# A nanobody on a bacterial phosphatase: reading the interface one mutation at a time

The target is a bacterial protein of the low molecular weight phosphatase family, enzymes best known for removing phosphate from tyrosines. The binder is a nanobody, a single antibody domain that meets its target mainly through three loops, CDR1, CDR2 and CDR3.

Target sequence: MSKKRILFLCTGNYYRSRYAEELFNHLAARDGLRWVATSRALALERGKDNVGPIARSTIAALTADSIAPAGANRMPLACTADDLAAADLVVAVKEAEHRALLTERFEGWEDRVIYWHVHDIDMAHPAQALAELKQHVTALAQQLAEAVKA

Starting nanobody: QVQLVESGGSLVQPGGSLRLSCAASGRLDLINNVGWFRQAPGKEREFVAAIRRRGSSTNYADSAKGRFTLSRDNTKNTVYLQMNSLKPDDTAVYYCAATLLIRFTSDQEEYAYWGQGTQVTVSS

Predicted complex (target, then binder):
């Protein structure tokens, strides 16, 4: 009885894709979706100065919605070809940043990924970026729920 | 929501050609593949072909290979099925369908959105 897999990608797998993973899995459990999310970094090395396993802004945003992050102790993980091949749906959260990384590092995948367009206010305004991401993740979960009923 | 509208179905003689269109609207950002299925009277719906919404990759059923060609116009969010060398066995209602899945699939249950269908009739 296997679930379908969604893979969220961001640059470092420290805040944006971790938020997307945790929120999606919360919504999927709540709504009985047969989907599970995981997340990976397109350029793990660019987060070498990040402190801790997950961004405080990600924890704060999840806590504000009463979501206990199951993966709070997991360190960021680099994306592999096997991760991409195992996914049923792949989402990169910021096209302006992530299309180039996919083109460079995972040839052939740059056109197989769904790109979101979170605004370029990353570390300076993480709460605002996560609020935009919440809208995208919520819409995704709703769209998947509607697909099951059809 | 995603809406798909087919057009271009017609009566055509054997050996003729026809181009079907599928215009998509709504929340298209999560759609990975658009496909065509067909259903002849008294038969089950069967896969014809699918095209990736981004890039140029296609997948054709054996019955379509060499005769049918998929293309798309991203400025109009429209997928085209060019059907050549039509045979009476191609007579069917043709349905456009869309899936969120990355992989190509011929399983109609994996397509989340469907059009109303357009009739193609190939008569001798």
């Amino acid at each position: 009885m296997s679930k379908k897999r969604i893979l969220f990608l961001c640059t470092g797998n420290y805040y944006r894709s971790r938020y997307a993973e945790e929120l999606f899995n919360h919504l999927a459990a709540r709504d009985g979706l047969r989907w599970v999310a995981t997340s990976r970094a397109l350029a793990l090395e660019r987060g070498k100065d990040n402190v801790g396993p997950i961004a405080r802004s990600t924890i704060a945003a999840l806590t504000a919605d009463s979501i206990a992050p199951a993966g709070a102790n997991r360190m960021p993980l680099a994306c592999t070809a096997d991760d991409l091949a195992a996914a049923d749906l792949v989402v990169a959260v910021k096209e302006a940043e992530h299309r180039a990384l996919l083109t460079e590092r995972f040839e052939g995948w740059e056109d197989r990924v769904i790109y979101w367009h979170v605004h370029d206010i990353d570390m300076a305004h993480p709460a605002q970026a996560l609020a935009e991401l919440k809208q995208h993740v919520t819409a995704l979960a709703q769209q998947l729920a509607e697909a099951v009923k059809a | 929501q995603v809406q798909l509208v087919e057009s271009g179905g017609s009566l055509v003689q054997p050996g003729g050609s026809l181009r079907l269109s599928c215009a998509a609207s709504g929340r298209l950002d999560l759609i990975n593949n658009v496909g065509w299925f067909r259903q002849a009277p008294g038969k089950e719906r069967e896969f014809v072909a699918a095209i990736r919404r981004r890039g140029s990759s296609t997948n054709y059923a054996d019955s379509a290979k060499g005769r049918f060609t998929l293309s798309r116009d991203n400025t109009k969010n429209t997928v085209y099925l060019q059907m050549n060398s039509l045979k009476p066995d191609d007579t069917a209602v043709y349905y456009c369908a869309a899936t969120l899945l990355i992989r190509f699939t011929s399983d109609q249950e994996e397509y989340a959105y469907w059009g109303q269908g357009t009739q193609v009739t190939v008569s001798s």

Residues are numbered sequentially along each chain, not by an antibody numbering scheme.

## The site on the target

The starting nanobody was modelled against a patch of mixed character. Target strands supplied Lys4, Trp35, Leu89 and Val90. Loops added Asp88, Trp109, Asp111, Arg112 and Ile114, and a helix offered Leu140, Gln143 and Leu144, with Ala147 just beyond it. Greasy surface therefore lay close to both positive and negative charges.

CDR3 covered much of this patch. Its Ile102 paired backbone to backbone with target Asp88, Arg103 formed a salt bridge with the same aspartate, and Glu110 formed one with target Lys4. CDR1 leaned towards the helix, and CDR2 sat near Arg112 and Asp111.

Every structure and every verdict on binding below was computed; nothing was measured in a laboratory.

## CDR1 and CDR2 around Arg112

Trial 1 made one mutation in CDR1 of the starting design, the first running best: asparagine 32 to aspartate. Asn32 had made only light contact with target Leu89, Arg112 and Ile114. The mutation was predicted to be deleterious, so the starting design stayed the running best. The model gave no dependable placement for Asp32. A negative charge near Arg112 might have seemed welcome, and the contacts do not explain the result.

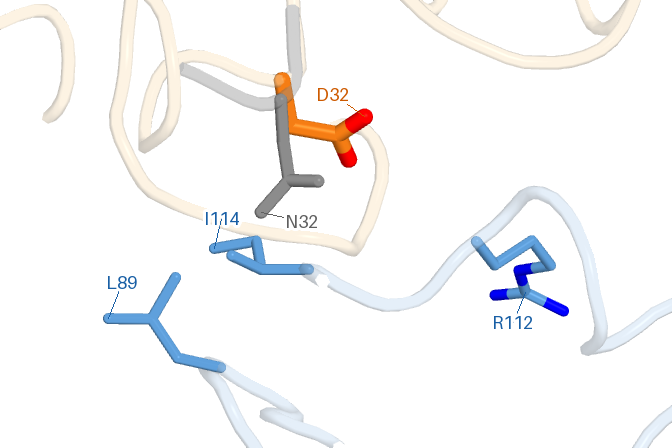
Asparagine 32 to aspartate, with the old side chain in gray, the new one in orange and target Leu89, Arg112 and Ile114 in blue. The close-ups each come from a single predicted structure, whose polar contacts are dashed; the text goes by what most predictions agree on, which may be fewer bonds.

Trial 2 combined leucine 30 to glutamate in CDR1 with arginine 103 to tyrosine in CDR3. Leu30 had rested against target Ile114, Leu140 and Gln143, while Arg103 held its salt bridge with Asp88 despite the like charge of Lys4 nearby. The pair was expected to be a weaker binder than the running best, which was kept. Neither new side chain could be placed reliably. Losing the positive partner of Asp88 may have contributed, but the trial cannot divide the blame.

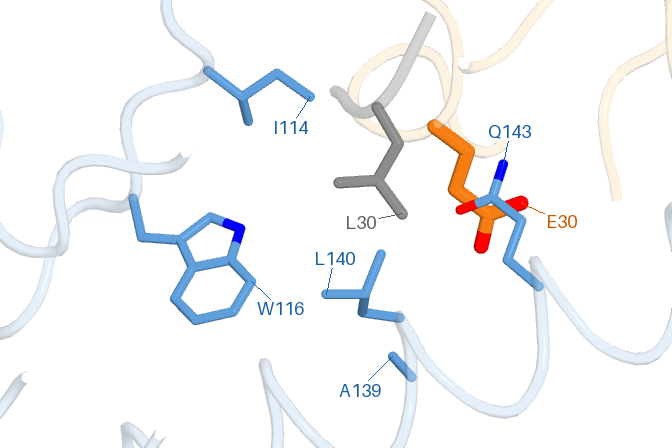
Leucine 30 to glutamate, laid onto the earlier design's pose, with target Ile114, Trp116, Ala139, Leu140 and Gln143.

Trial 3 turned to CDR2 with arginine 52 to tyrosine. Arg52 had lain against target Arg112, two positive charges side by side. The tyrosine design came out behind the running best in the prediction and was set aside. No trustworthy position emerged for Tyr52. Removing a like charge might have been expected to help, so the contacts leave this result unexplained.

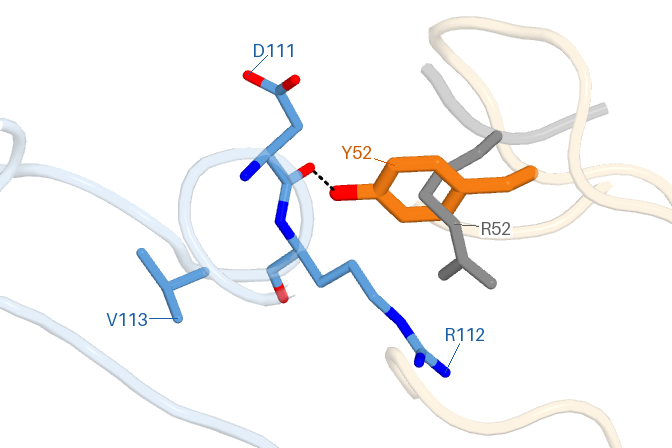
Arginine 52 to tyrosine, beside target Asp111, Arg112 and Val113.

## The CDR3 tip along Asp88

Trial 4 changed isoleucine 102 to proline. Besides its backbone pairing with Asp88, Ile102 had touched target Leu89, Val90, Trp109 and Arg112. The mutation was predicted to be deleterious, and the running best was unchanged. The interface around Pro102 was not modelled with confidence. Proline lacks the backbone hydrogen that other residues carry, so it was probably poorly suited to a position that pairs through its backbone.

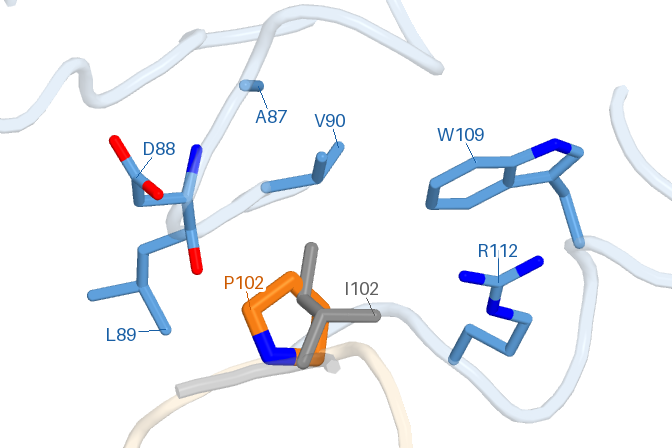
Isoleucine 102 to proline, with target Ala87, Asp88, Leu89, Val90, Trp109 and Arg112.

Trial 5 changed the neighbouring leucine 101 to lysine. Leu101 had nestled among target Lys4, Trp35 and Asp88. The new design was expected to be a weaker binder, and the running best was again retained. Lys101 had no reliable pose. A likely reason is that its positive charge suited neither the aromatic Trp35 nor the equally positive Lys4.

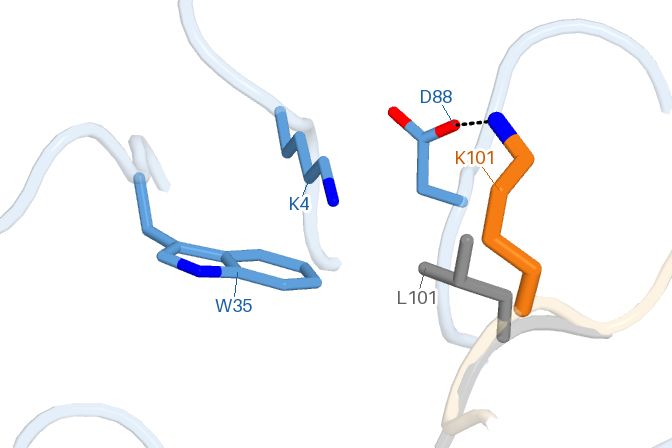
Leucine 101 to lysine, near target Lys4, Trp35 and Asp88.

## The helix side and the flanks of CDR3

Trial 6 returned to CDR1 with leucine 30 to asparagine. The old leucine had covered target Ile114, Leu140 and Gln143. This mutation was predicted to be strongly beneficial, and the asparagine design became the running best. Asn30 hydrogen-bonded to target Trp116 and Gln143 and still touched Leu140, though contact with Ile114 was lost. A small, polar, uncharged side chain probably suited this mixed surface because it could form hydrogen bonds there.

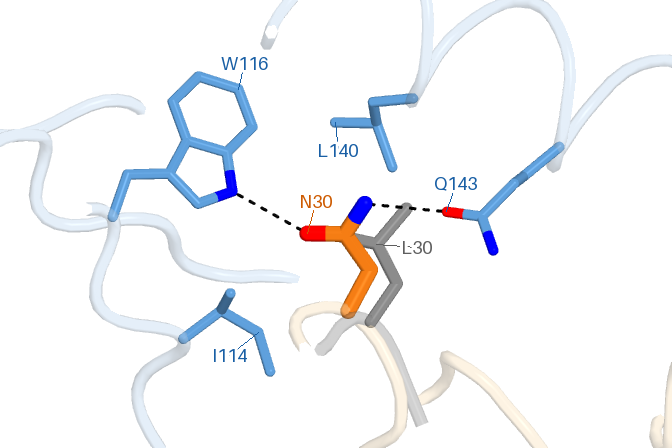
Leucine 30 to asparagine, with target Ile114, Trp116, Leu140 and Gln143.

Trial 7 paired arginine 103 to tyrosine with alanine 112 to glutamine, both in CDR3. In the running best, Arg103 only grazed target Asp88, and Ala112 rested on Ala147. The double mutant came out far behind in the prediction and was not carried forward. Neither replacement was placed with confidence, and the two effects cannot be separated here.

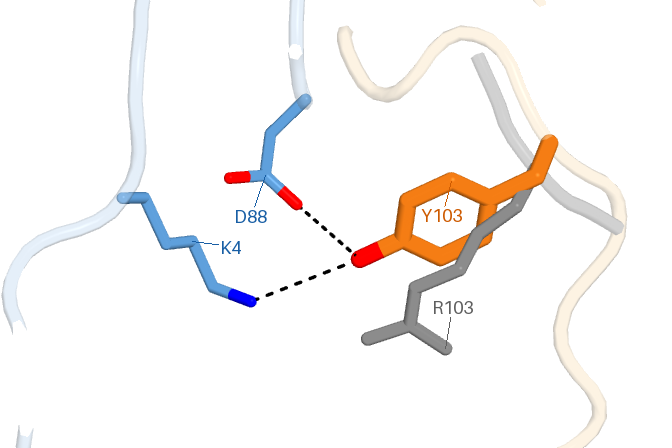
Arginine 103 to tyrosine, beside target Lys4 and Asp88.

Trial 8 kept alanine 112 to glutamine but joined it to arginine 53 to tryptophan in CDR2. Arg53 had no steady contact with the target; Ala112 again sat on Ala147. The combination was predicted to be deleterious, leaving the running best in place. Trp53 also found no lasting contact, while Gln112 kept its touch on Ala147. Nothing in these contacts accounts for the loss.

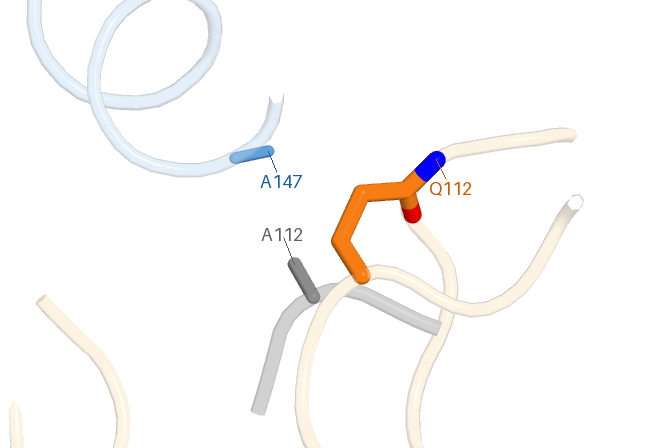
Alanine 112 to glutamine, next to target Ala147.

## CDR1, CDR2 and the helix edge

Trial 9 brought together asparagine 32 to leucine and arginine 54 to lysine. Asn32 had touched target Ile114. Arg54, in CDR2, had lain against Asp111 with the like charge of Arg99 close by. The design was expected to be a much weaker binder, and the running best stood. Yet Leu32 reached both Arg112 and Ile114, and Asn30 gained contact with Ile114. Lys54 met Asp111 only lightly, and Leu101 lost its contact with Lys4. The weakened contact at position 54 may have mattered, but the trial does not isolate it.

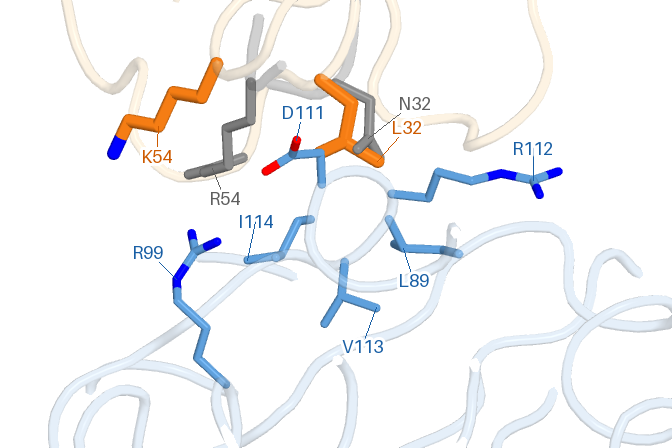
Asparagine 32 to leucine and arginine 54 to lysine, with target Leu89, Arg99, Asp111, Arg112, Val113 and Ile114.

Trial 10 combined arginine 52 to lysine with leucine 100 to isoleucine. Arg52 sat near the like-charged Arg112, and Leu100, in CDR3, touched target Leu144. The prediction was strongly deleterious, so the running best did not change. Neither new side chain had a dependable placement. Both swaps preserved the general character of the residue, charge in one case and greasiness in the other, and the contacts do not show why the pair fared so badly.

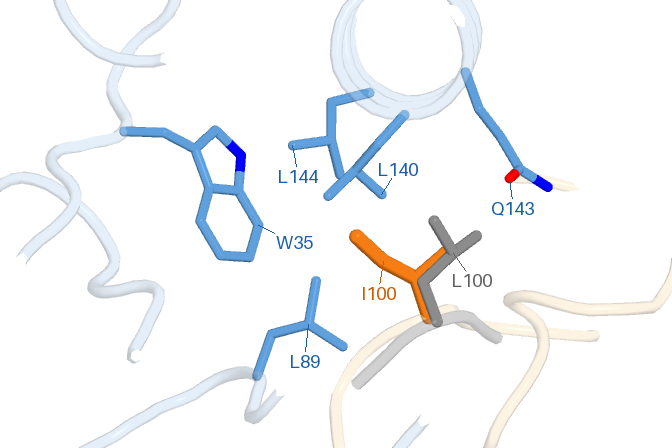
Leucine 100 to isoleucine, with target Trp35, Leu89, Leu140, Gln143 and Leu144.

## Ile102, Arg103 and the Asp88 edge

Trial 11 trimmed isoleucine 102 to alanine. Ile102 still had its backbone pairing with Asp88 and its side-chain contacts with Leu89, Val90, Trp109 and Arg112. The mutation was predicted to be neutral, and the running best was kept. Ala102 preserved the backbone pairing but gave up the other contacts, while Arg52 gained contact with target Asp111. The greasy bulk at 102 was apparently not essential here.

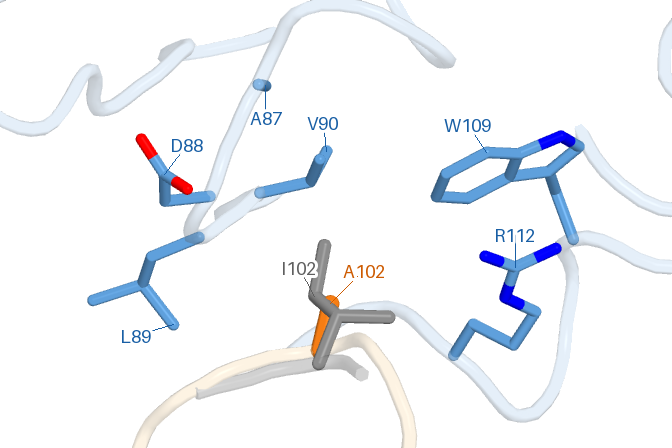
Isoleucine 102 to alanine, with target Ala87, Asp88, Leu89, Val90, Trp109 and Arg112.

Trial 12 tested arginine 103 to tyrosine alone. The arginine had only grazed Asp88 in the running best. Even so, the tyrosine design came out far behind in the prediction and was dropped. Tyr103 hydrogen-bonded to target Lys4 and Asp88 and lay against Asp88, and Asn30 gained contact with Ile114. These contacts look richer than before; perhaps they did not make up for losing a positive charge beside the aspartate.

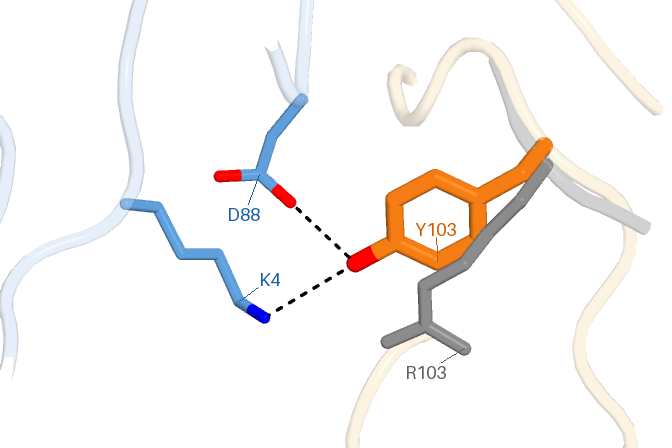
Arginine 103 to tyrosine on its own, beside target Lys4 and Asp88.

Trial 13 joined asparagine 32 to valine with isoleucine 102 to alanine. Asn32 had touched Ile114; Ile102 had the contacts described in trial 11. The double mutant was predicted to be beneficial and became the running best. Val32 met both Arg112 and Ile114. Ala102 kept its backbone pairing with Asp88, touched Trp109 and Arg112, and added a hydrogen bond from its own backbone to Arg112.

Elsewhere, Asn30 exchanged Leu140 for Ile114, Leu100 exchanged Leu144 for Leu89, Arg52 gained Asp111, and Leu101 lost Lys4. Since alanine 102 alone had been neutral, the gain probably depended on Val32, whose greasy side chain suits Ile114. Valine was never tried alone, however, so the two may have worked together.

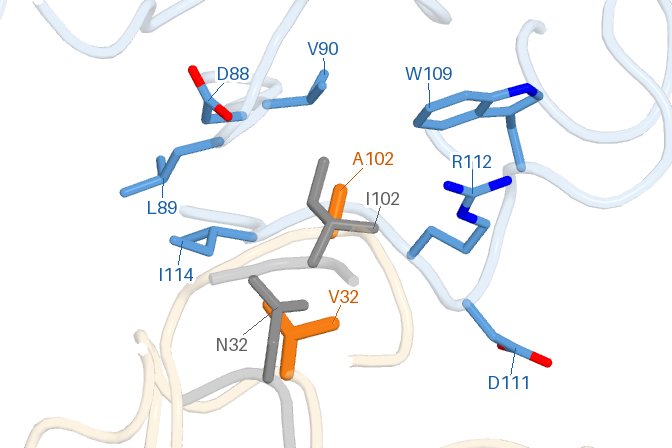
Asparagine 32 to valine and isoleucine 102 to alanine, with target Asp88, Leu89, Val90, Trp109, Asp111, Arg112 and Ile114.

## Val32 and the CDR2 arginines

Trial 14 combined valine 32 to alanine with arginine 54 to lysine. Val32 had covered Arg112 and Ile114. Arg54 now formed a salt bridge with target Glu95, with Arg99 still close. The pair was expected to be a much weaker binder, and the running best remained. Neither replacement was confidently placed. Alanine offers less greasy surface than valine, which may have hurt, but the lysine change cannot be excluded as the cause.

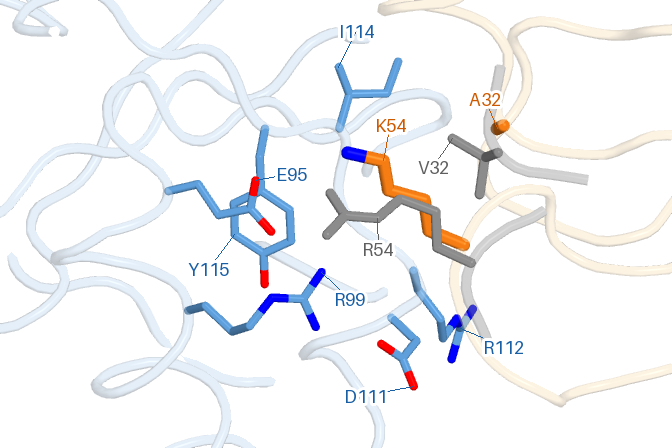
Valine 32 to alanine and arginine 54 to lysine, with target Glu95, Arg99, Asp111, Arg112, Ile114 and Tyr115.

Trial 15 took position 32 the other way, valine to tryptophan, together with arginine 52 to glutamine. Val32 had its contacts with Arg112 and Ile114, and Arg52 touched both Asp111 and Arg112. The prediction was strongly deleterious, and the design was discarded. Both new side chains lacked a reliable pose. Tryptophan may simply have been too large, though the loss of charge at 52 is tangled up with it.

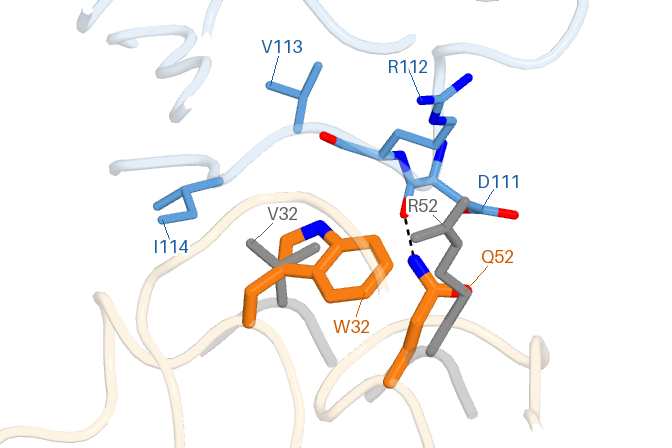
Valine 32 to tryptophan and arginine 52 to glutamine, with target Asp111, Arg112, Val113 and Ile114.

## Leu101, the CDR2 pair and Ala102

Trial 16 shortened leucine 101 to valine. Leu101 had rested on target Trp35 and Asp88. This small mutation came out far behind in the prediction, and the running best held. Val101 made only faint contact with Asp88 and Leu89 and no longer reached Trp35. Ala102 also lost its contact with Trp109 and its backbone hydrogen bond to Arg112. The shorter side chain probably left Trp35 poorly covered.

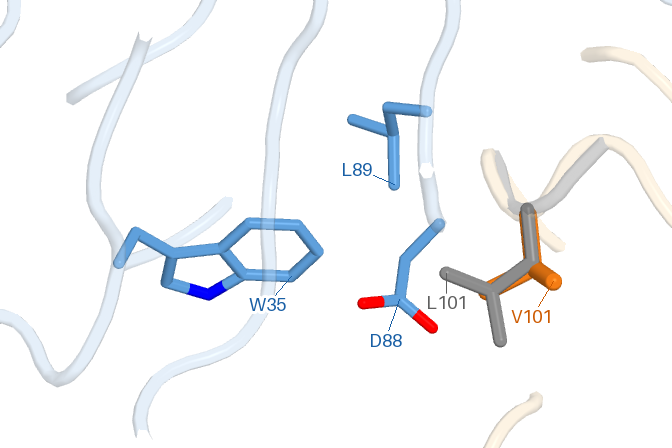
Leucine 101 to valine, with target Trp35, Asp88 and Leu89.

Trial 17 replaced both CDR2 arginines, arginine 52 with tyrosine and arginine 54 with valine. Arg52 had touched Asp111 and Arg112, and Arg54 held the salt bridge with Glu95. The double mutant was expected to be a much weaker binder and was not adopted. Tyr52 kept contact with Asp111 and Arg112, but Val54 only brushed Arg99 and Asp111.

Around them, the backbone of Arg27 gained a hydrogen bond to Gln143, Asn30 gained Leu140, and Ala102 gained Leu89 while losing Trp109 and Arg112. Uncharged valine cannot form a salt bridge with Glu95, a plausible part of the loss, though both mutations were present.

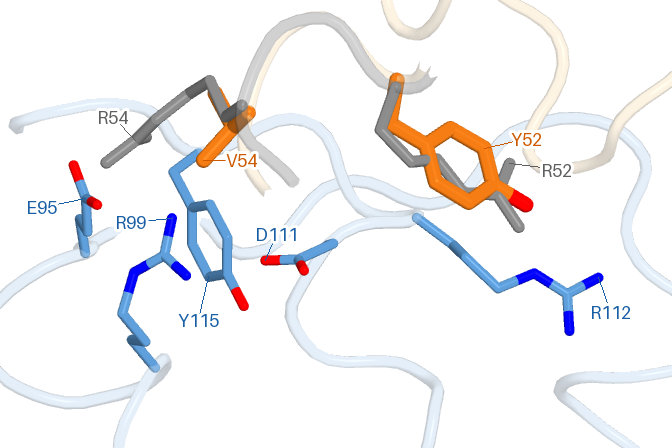
Arginine 52 to tyrosine and arginine 54 to valine, with target Glu95, Arg99, Asp111, Arg112 and Tyr115.

Trial 18 changed alanine 102 to lysine. Ala102 paired with Asp88 through its backbone, touched Trp109 and Arg112, and made its backbone hydrogen bond to Arg112. The lysine design was predicted to be strongly deleterious, so the running best was left as it stood. Lys102 kept the pairing with Asp88, and its side chain hydrogen-bonded to the backbone of Ala87 and touched Ala87, Asp88, Val90 and Trp109. Ala112 gained Ala147, while Val32 lost Arg112. More contact did not mean a better prediction; the added positive charge near Arg112 is a likely drawback.

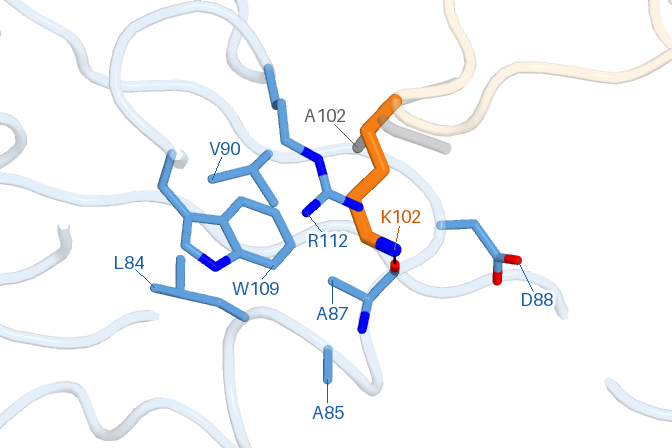
Alanine 102 to lysine, with target Leu84, Ala85, Ala87, Asp88, Val90, Trp109 and Arg112.

## The finished interface

The overall best was the design from trial 13, which differs from the start by asparagine 30, valine 32 and alanine 102. It was predicted to be a far stronger binder than the starting nanobody.

Final nanobody: QVQLVESGGSLVQPGGSLRLSCAASGRLDNIVNVGWFRQAPGKEREFVAAIRRRGSSTNYADSAKGRFTLSRDNTKNTVYLQMNSLKPDDTAVYYCAATLLARFTSDQEEYAYWGQGTQVTVSS

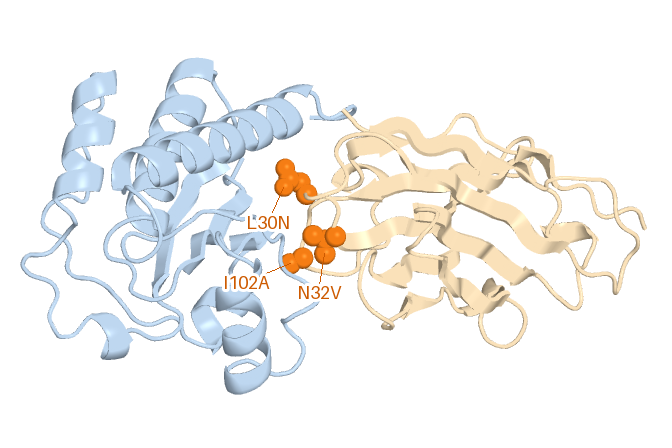
The whole final complex, with the target in pale blue, the binder in pale orange and the side chains that differ from the start as orange spheres.

## What this target wants from a binder

In CDR1, the predictions favor a small, polar, uncharged residue at position 30, where asparagine can hydrogen-bond to target Trp116 and Gln143. At position 32 they favor valine, a modest greasy side chain facing Ile114 and Arg112. Aspartate alone fared worse there; leucine, alanine and tryptophan also fell short, but always alongside a CDR2 mutation.

In CDR2, keeping arginine at 52 and 54 is the safer course. Tyrosine alone at 52 was predicted to be worse, and every other change at either position came in a losing pair. Arg54 has a clear role opposite Glu95; the value of Arg52, so near Arg112, is harder to explain.

In CDR3, position 101 calls for leucine, greasy and long enough to cover Trp35. Position 102 needs a residue that preserves the backbone pairing with Asp88: alanine is sufficient, while proline and lysine are best avoided. Position 103 favors a positive charge beside Asp88, even though tyrosine can make hydrogen bonds there. Leu100 and Ala112 are best left alone for now, since their replacements were tested only in combinations that lost. Glu110, which bridges to Lys4, and Tyr113, which hydrogen-bonds to Gln143, were never varied, so their importance is only suggested by the modelled contacts.

The broader lesson is to match charge and size to each spot, not to add contacts for their own sake. Tyrosine 103 and lysine 102 both made plentiful contacts and were still predicted to bind far less well.